User: The target is a Clostridium protein annotated as containing a cyanophage baseplate Pam3 plug gp18 domain.

Target sequence: MYIIPLTPSPNQTFTSTIPVNGKKLKLFFFLRYNTEQKCWQMDISDSNKNYLVCSIPLVCGCNILEQYDYLNIGSAYIVKADTNILDTKPNEYNLGDKFILAWGDNE

Starting nanobody: QLQLVESGGGLVQAGGSLRLSCTASGSAKLMGWFRQGPGKEREFVAYIDVKTGATYYADSVKGRFTISRDNAKNTLYLQMNSLKSEDTAVYYCAALYYDGGIYGLVWGKGTRVTVSS

In silico complex, binder last:
């Protein structure tokens, strides 16, 4: 399982090369905060600029890639940066500081 | 809740070696080491995937530090060789733990490493 650091900067883009299913995947990420729904959303693209996943909500307690198992890009979880943190979900200000992204093989 | 206890910190001369240990009270998905130098933010050092044994290192420690785990003892190790003054920090053991429906990092209290020139 691989840790991806995050920041609370809205409309952020970044690239990460992630060890998944015995291979290294280079993925492109776009994160935005949806103020109406009060949640972070994430898009994932491949190196050819093709969208793989659009508008995944960043929620705790589940594999956020579960419905995308057919893409073979792994599994992903939003995790507390410290279990003693009382916050229960990412908000506009606490992403990266209190909540981070963990990436693993397909489940 | 999972508890982590670090040991093995101390004073060492540059070029020397230390071995840090971290004993866990239970199972974790990932275990690793972070460090915080004077006036700096806490930074990643190394971690190991407990299931697969895969290891990951910060660029600043590659080739000098080795992370390993004794599964029978639930103990994580960090072998630190060729120590530099820049390695002076409090070293924290961390583990990825499932706590009532949410994964989170559990942190030890830290062990101090001082590298003298």

Where do they meet?

Expert: The site comprises the target's N-terminus, Met1 to Ile3, its strand from Tyr77 to Lys80, the following loop and nearby residues such as Ile100. The structures are computed, and every gain or loss in binding is likewise a prediction rather than a measurement.

With each chain numbered sequentially, binder Leu30, Tyr47, Asp49 and Tyr56 engage the target's N-terminal segment. In the binder's CDR3 loop, Leu96 rests on target Met1 and Val79, while the binder's Tyr103 and Leu105 form backbone-to-backbone hydrogen bonds with target Lys80.

User: What does Y103F do to the binder?

Expert: It makes a far poorer predicted binder. Binder Tyr103 lies against target Tyr77 and Val79, but with phenylalanine no reliable complex emerges. Only a hydroxyl is removed, and it has no modelled hydrogen bond to the target, so the contacts leave the loss unexplained.

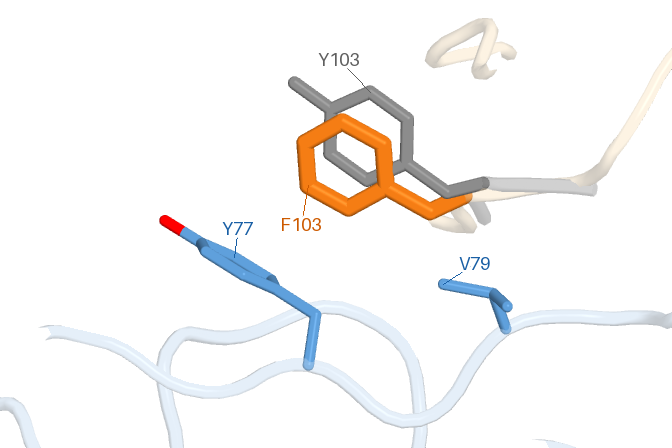
Y103F beside target Tyr77 and Val79, with the old side chain gray, the new one orange and target residues blue. Throughout, dashed lines are the polar contacts of just the one model drawn; only those that persist from model to model count as bonds in the text.

User: And K29F/Y103F?

Expert: The pair ranks far worse than the start. Binder Lys29, in CDR1, has no stable target contact to lose, and a ring there fails to rescue Y103F: the binder's placement remains uncertain.

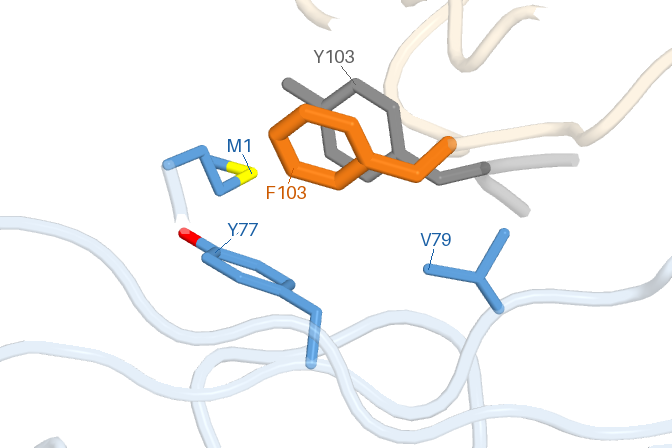
Y103F with target Met1, Tyr77 and Val79.

User: How does I102E/V106I fare?

Expert: The calculation strongly disfavors it. In the starting binder, Ile102 meets target Cys60 and Lys80, and Val106 meets target Thr83; the variant has no dependable pose. Putting a charge into a hydrophobic contact may be costly, but neither change is isolated.

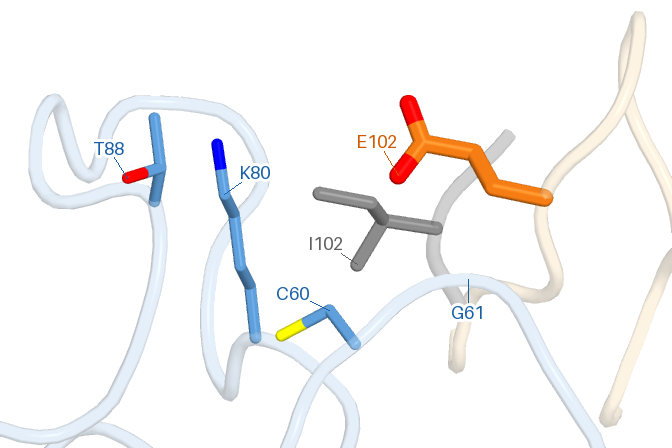
I102E among target Cys60, Gly61, Lys80 and Thr88.

User: What about L105P?

Expert: It is predicted to diminish binding sharply. Binder Leu105 touches target Ile100 and hydrogen-bonds through its backbone to target Lys80 and Thr83. Proline lacks an amide hydrogen and constrains the chain, which probably disrupts that pairing and may explain why no convincing complex forms.

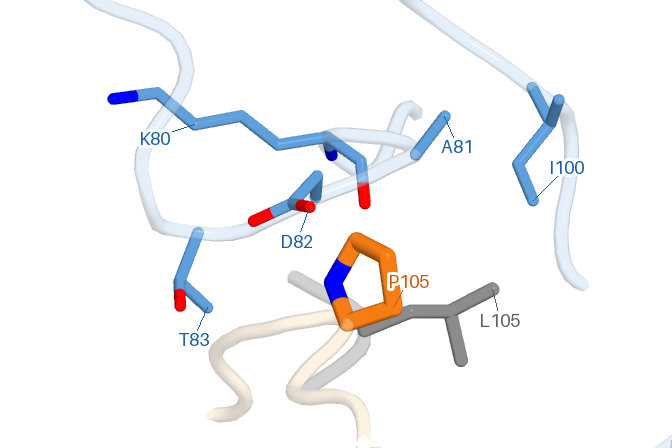
L105P laid onto the earlier pose, near target Lys80 to Thr83 and Ile100.

User: What happens with G104Y?

Expert: It ranks better and becomes the best design so far. Binder Gly104 only grazes target Val79, Lys80 and Thr83, whereas tyrosine settles against the latter two. Its ring plausibly covers their nonpolar portions, which glycine cannot do.

The pose moves too. Binder Lys29 and Leu30 reach target Tyr77, and that lysine forms a salt bridge with target Glu107. In exchange, the binder gives up hydrogen bonds to target Ala81 and Thr83, along with the packing of its own Val106.

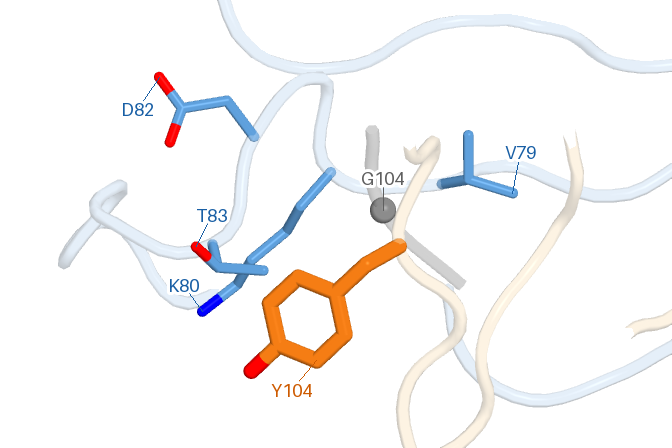
G104Y beside target Val79, Lys80, Asp82 and Thr83.

User: With Tyr104 in the binder, what does Y103F do?

Expert: The result is a poorer predicted binder. The ring keeps target Tyr77 and Val79 but trades target Gly61 for Met1. The binder shifts toward target Ile3, and its Lys29 loses the salt bridge. That rearrangement may matter more than the hydroxyl itself.

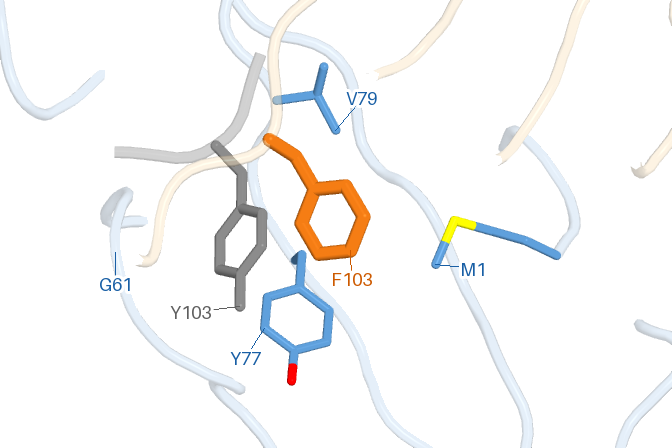
Y103F among target Met1, Gly61, Tyr77 and Val79.

User: How about K29Y/G100R?

Expert: This pair is predicted to boost binding, and both changes join G104Y in the best design so far. The contacts offer little explanation: neither new CDR residue holds the target steadily, and the salt bridge to target Glu107 disappears. A backbone hydrogen bond with target Met1 passes from binder Met31 to Leu30, and binder Ile102 leaves target Cys60. Neither change can be credited alone.

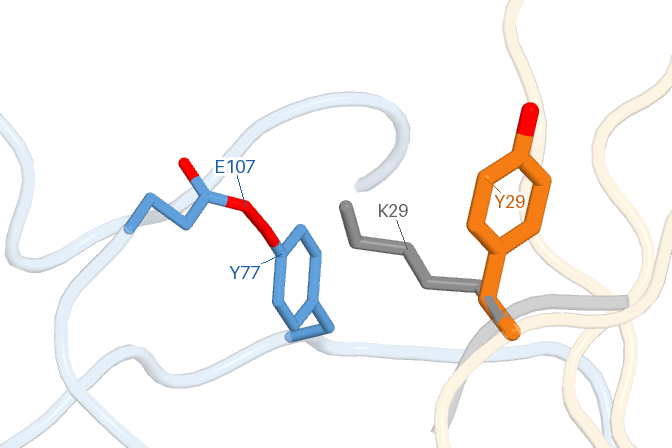
K29Y with target Tyr77 and Glu107.

User: What does Y56F give?

Expert: It ranks worse. In the current pose, binder Tyr56, at the edge of CDR2, hydrogen-bonds to target Asp105 and the backbone of target Asn21 and Gly22. Phenylalanine loses these bonds and keeps only packing against target Pro19 and Gly22, suggesting that the hydroxyl suits this polar patch.

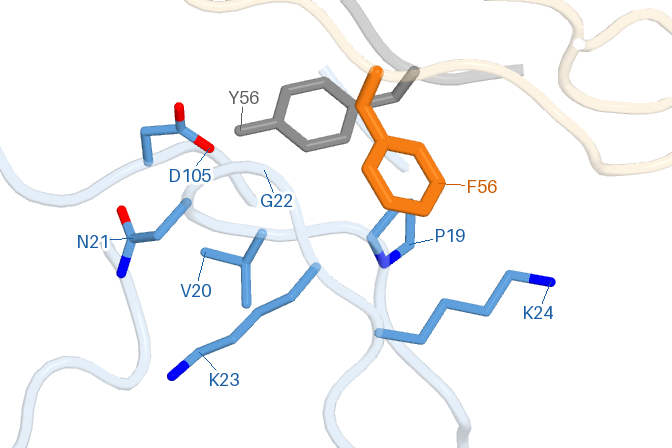
Y56F beside target Pro19 to Lys24 and Asp105.

User: And G101Y/L105W?

Expert: That combination is heavily disfavored by the calculation. Binder Tyr101 firms up a faint contact with target Gly61. Binder Trp105 retains the backbone bond to target Lys80, but rests on target Ala81 instead of leucine's partners, Met1, Ile3 and Ile100, and the pose shifts. Tryptophan may be too bulky for that hydrophobic spot, though either change could be responsible.

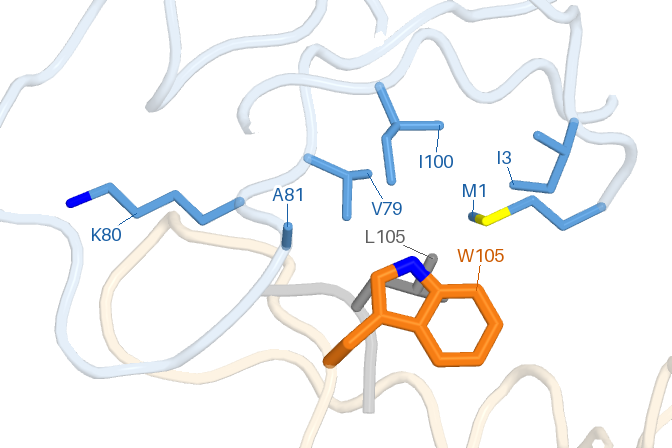
L105W among target Met1, Ile3, Val79, Lys80, Ala81 and Ile100.

User: What comes of L30F/Y104D?

Expert: A much poorer predicted binder, with no trustworthy placement. Binder Leu30 fits against target Met1 and Tyr77, where a ring might crowd. Aspartate at binder position 104 could in principle attract target Lys80, but it sacrifices tyrosine's broad packing surface. This round cannot separate the effects.

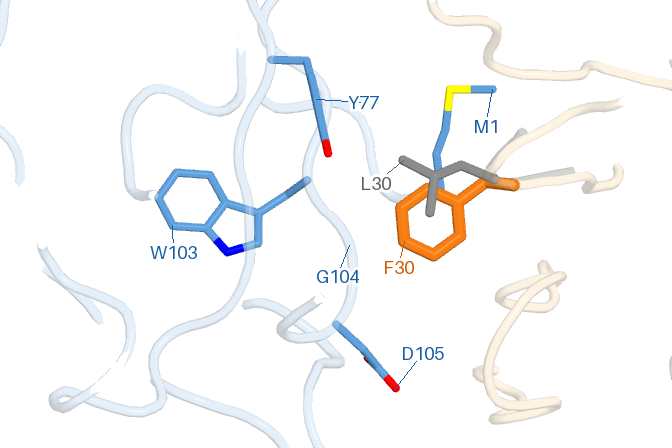
L30F laid onto the earlier pose, near target Met1, Tyr77 and Trp103 to Asp105.

User: How does Y98N/G101I compare?

Expert: It ranks worse than the best design so far. Binder Tyr98 and Gly101 merely brush target Gly61; asparagine makes no lasting contact, and isoleucine stays marginal. Binder Ile102 even regains target Cys60, so the contacts do not account for the decline.

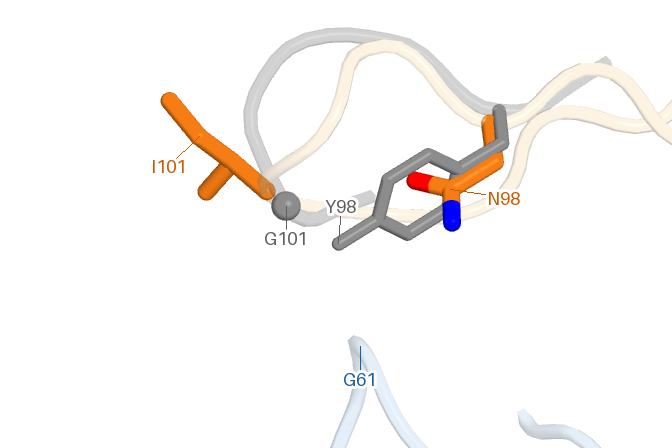
G101I and Y98N near target Gly61.

User: What about Y97T/Y103F?

Expert: The calculation favors it, and both changes are carried forward. Binder position 97 has no consistent target contact before or after. Binder Phe103 again swaps target Gly61 for Met1 while keeping target Tyr77, Val79 and the Lys80 backbone bond. As the pose adjusts, binder Tyr29 reaches target Met1, and binder Leu30 and Tyr47 engage target Ile3, with that leucine leaving target Tyr77.

Since Y103F alone is disfavored in earlier designs, context seems to matter. The gain could come from Y97T, or from how the phenylalanine works with it or with K29Y/G100R.

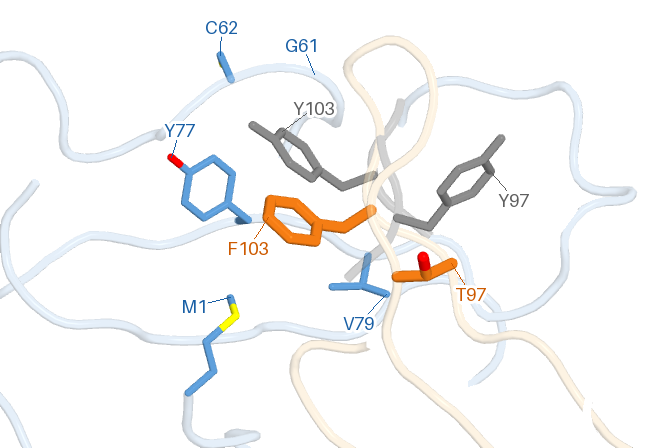
Y103F and Y97T with target Met1, Gly61, Cys62, Tyr77 and Val79.

User: From there, what does Y47M/F103W do?

Expert: It is predicted to diminish binding greatly, and the complex becomes uncertain. Binder Tyr47, in the framework, both leans on target Ile3 and hydrogen-bonds to its backbone, a double role methionine is ill suited to. Tryptophan may also overfill the space beside target Met1, Tyr77 and Val79.

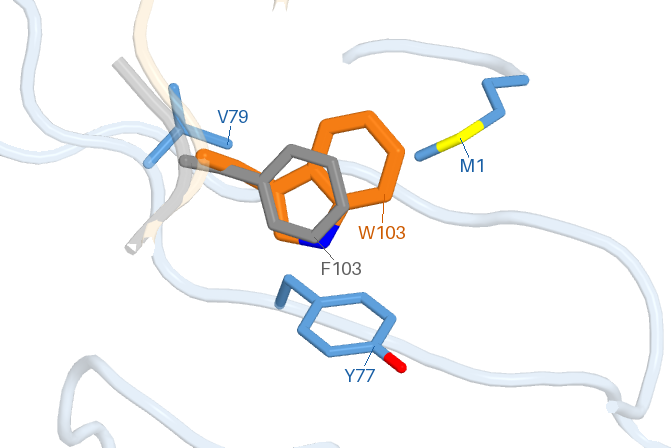
F103W beside target Met1, Tyr77 and Val79.

User: And F103D/Y104W?

Expert: This ranks far worse, without a credible pose. Aspartate puts a charge where binder Phe103 covers the largely hydrophobic target Met1, Tyr77 and Val79, a likely mismatch. Enlarging binder Tyr104 against target Lys80 and Thr83 may contribute as well.

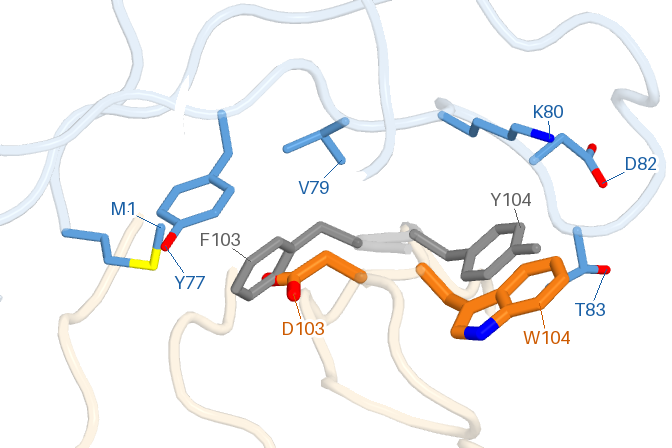
F103D and Y104W laid onto the earlier pose, near target Met1, Tyr77, Val79, Lys80 and Thr83.

User: How does L96I/F103L turn out?

Expert: It is a far poorer predicted binder. Both new residues still touch target Val79; binder Ile96 adds target Met1, while binder Leu103 exchanges that methionine for target Gly61. The nanobody repositions, losing its Tyr29 contact with target Met1, its Leu30 packing on target Ile3 and its Tyr47 hydrogen bond there. Staying hydrophobic is apparently not enough.

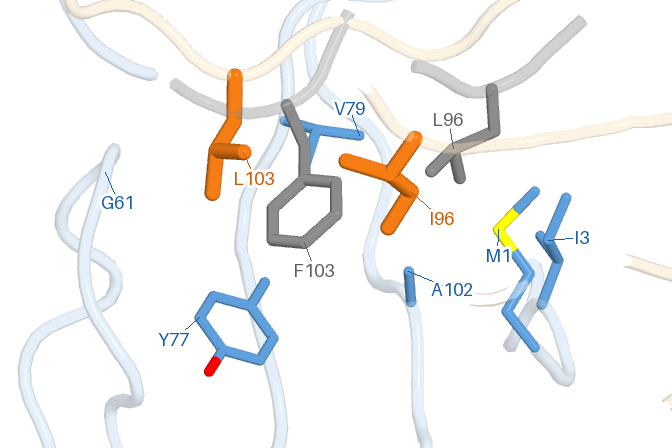
F103L and L96I among target Met1, Ile3, Gly61, Tyr77, Val79 and Ala102.

User: What about L96I/R100G?

Expert: The calculation strongly disfavors it. Neither arginine nor glycine at binder position 100 holds the target steadily. Binder Ile96 again touches target Met1 and Val79, and the same contacts with the target's N-terminus vanish as the pose moves, casting suspicion on the shared L96I.

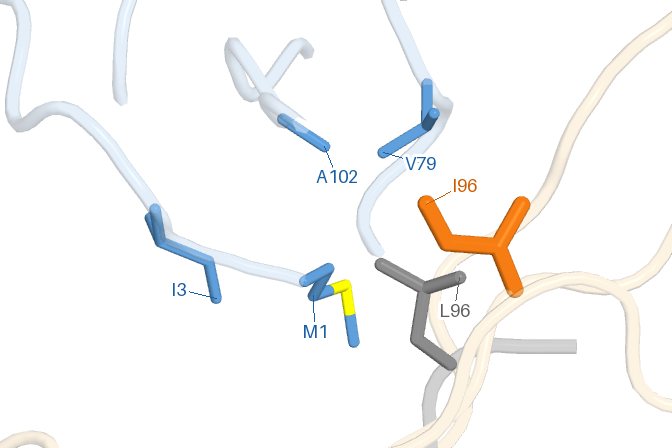
L96I with target Met1, Ile3, Val79 and Ala102.

User: And L96I/T97A?

Expert: It also ranks far worse. Binder position 97 still lacks a steady partner, while binder Ile96 spreads across target Met1, Val79 and Ala102. That extra local packing comes with another shift and the same losses at binder Tyr29, Leu30 and Tyr47.

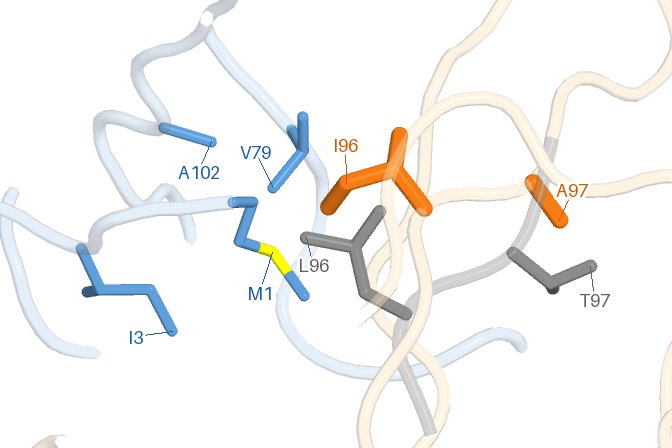
L96I and T97A near target Met1, Ile3, Val79 and Ala102.

User: What does L96I do alone?

Expert: By itself it is predicted to diminish binding severely. Isoleucine keeps target Val79 and adds Met1, but the pose changes: binder Phe34 and Phe44 gain contacts while binder Tyr29, Leu30 and Tyr47 suffer the familiar losses. Isoleucine branches closer to the backbone than leucine, which may alter how CDR3 sits. This change could explain the preceding three rounds, so they say little about its partners.

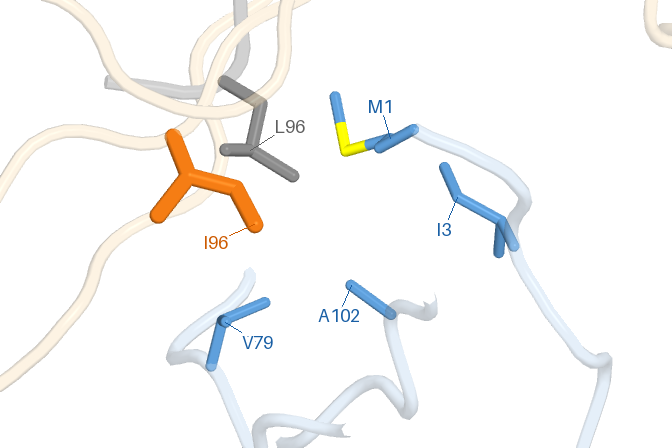
L96I beside target Met1, Ile3, Val79 and Ala102.

User: What happens with L96F/Y104Q?

Expert: It ranks far worse, and no well-defined complex appears. Phenylalanine may be too large where binder Leu96 meets target Val79, and glutamine lacks the ring that binder Tyr104 lays against target Lys80 and Thr83. Either could be at fault.

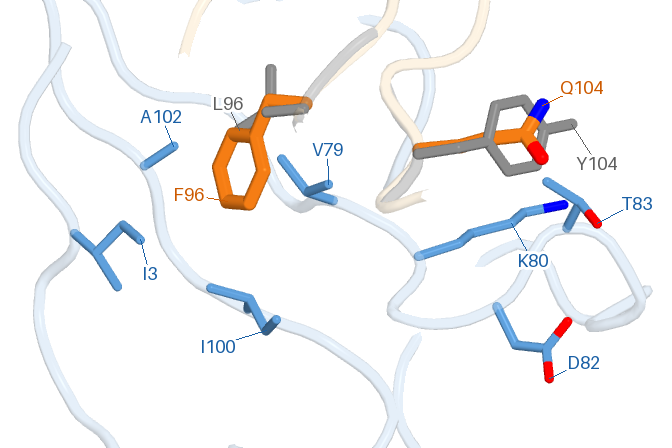
L96F and Y104Q among target Ile3, Val79, Lys80, Thr83, Ile100 and Ala102.

User: Which design is best overall?

Expert: The one carrying K29Y/Y97T/G100R/Y103F/G104Y. It is a far better predicted binder than the start, with a confidently modelled interface.

Its sequence: QLQLVESGGGLVQAGGSLRLSCTASGSAYLMGWFRQGPGKEREFVAYIDVKTGATYYADSVKGRFTISRDNAKNTLYLQMNSLKSEDTAVYYCAALTYDRGIFYLVWGKGTRVTVSS

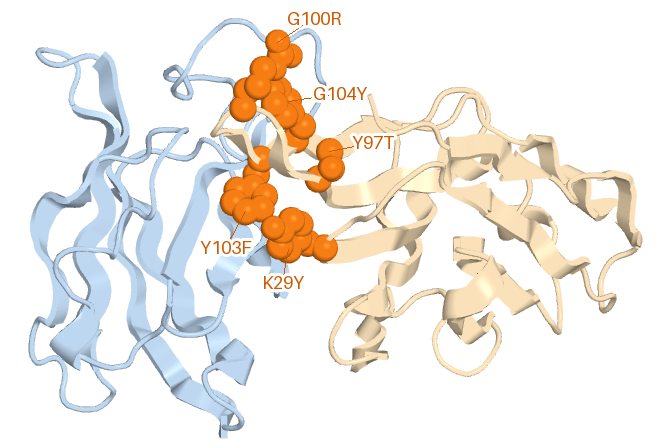
The whole final complex, with the target pale blue, the binder pale orange and side chains that differ from the start as orange spheres.

User: What does this target want from a binder?

Expert: The predictions favor a CDR3 that pairs its backbone with target Lys80 through binder positions 103 and 105, surrounded by closely fitting hydrophobic side chains. That means leucine at 96 against target Val79, isoleucine at 102 by target Cys60, and leucine at 105 against target Ile100. Binder position 103 suits phenylalanine or tyrosine, depending on context, over target Tyr77 and Val79. Tyrosine at 104, against target Lys80 and Thr83, is the only gain traced to a single change.

They also favor a hold on target Met1 to Ile3, through packing by binder Tyr29, Leu30 and Tyr56 and hydrogen bonds from binder Tyr47 and Asp49.

In the binder, they argue against isoleucine at 96, proline at 105 and removing the Tyr56 hydroxyl. More tentatively, since the evidence comes from paired changes, they disfavor acidic residues at 102 to 104 and bulkier rings at 30, 96 and 103 to 105.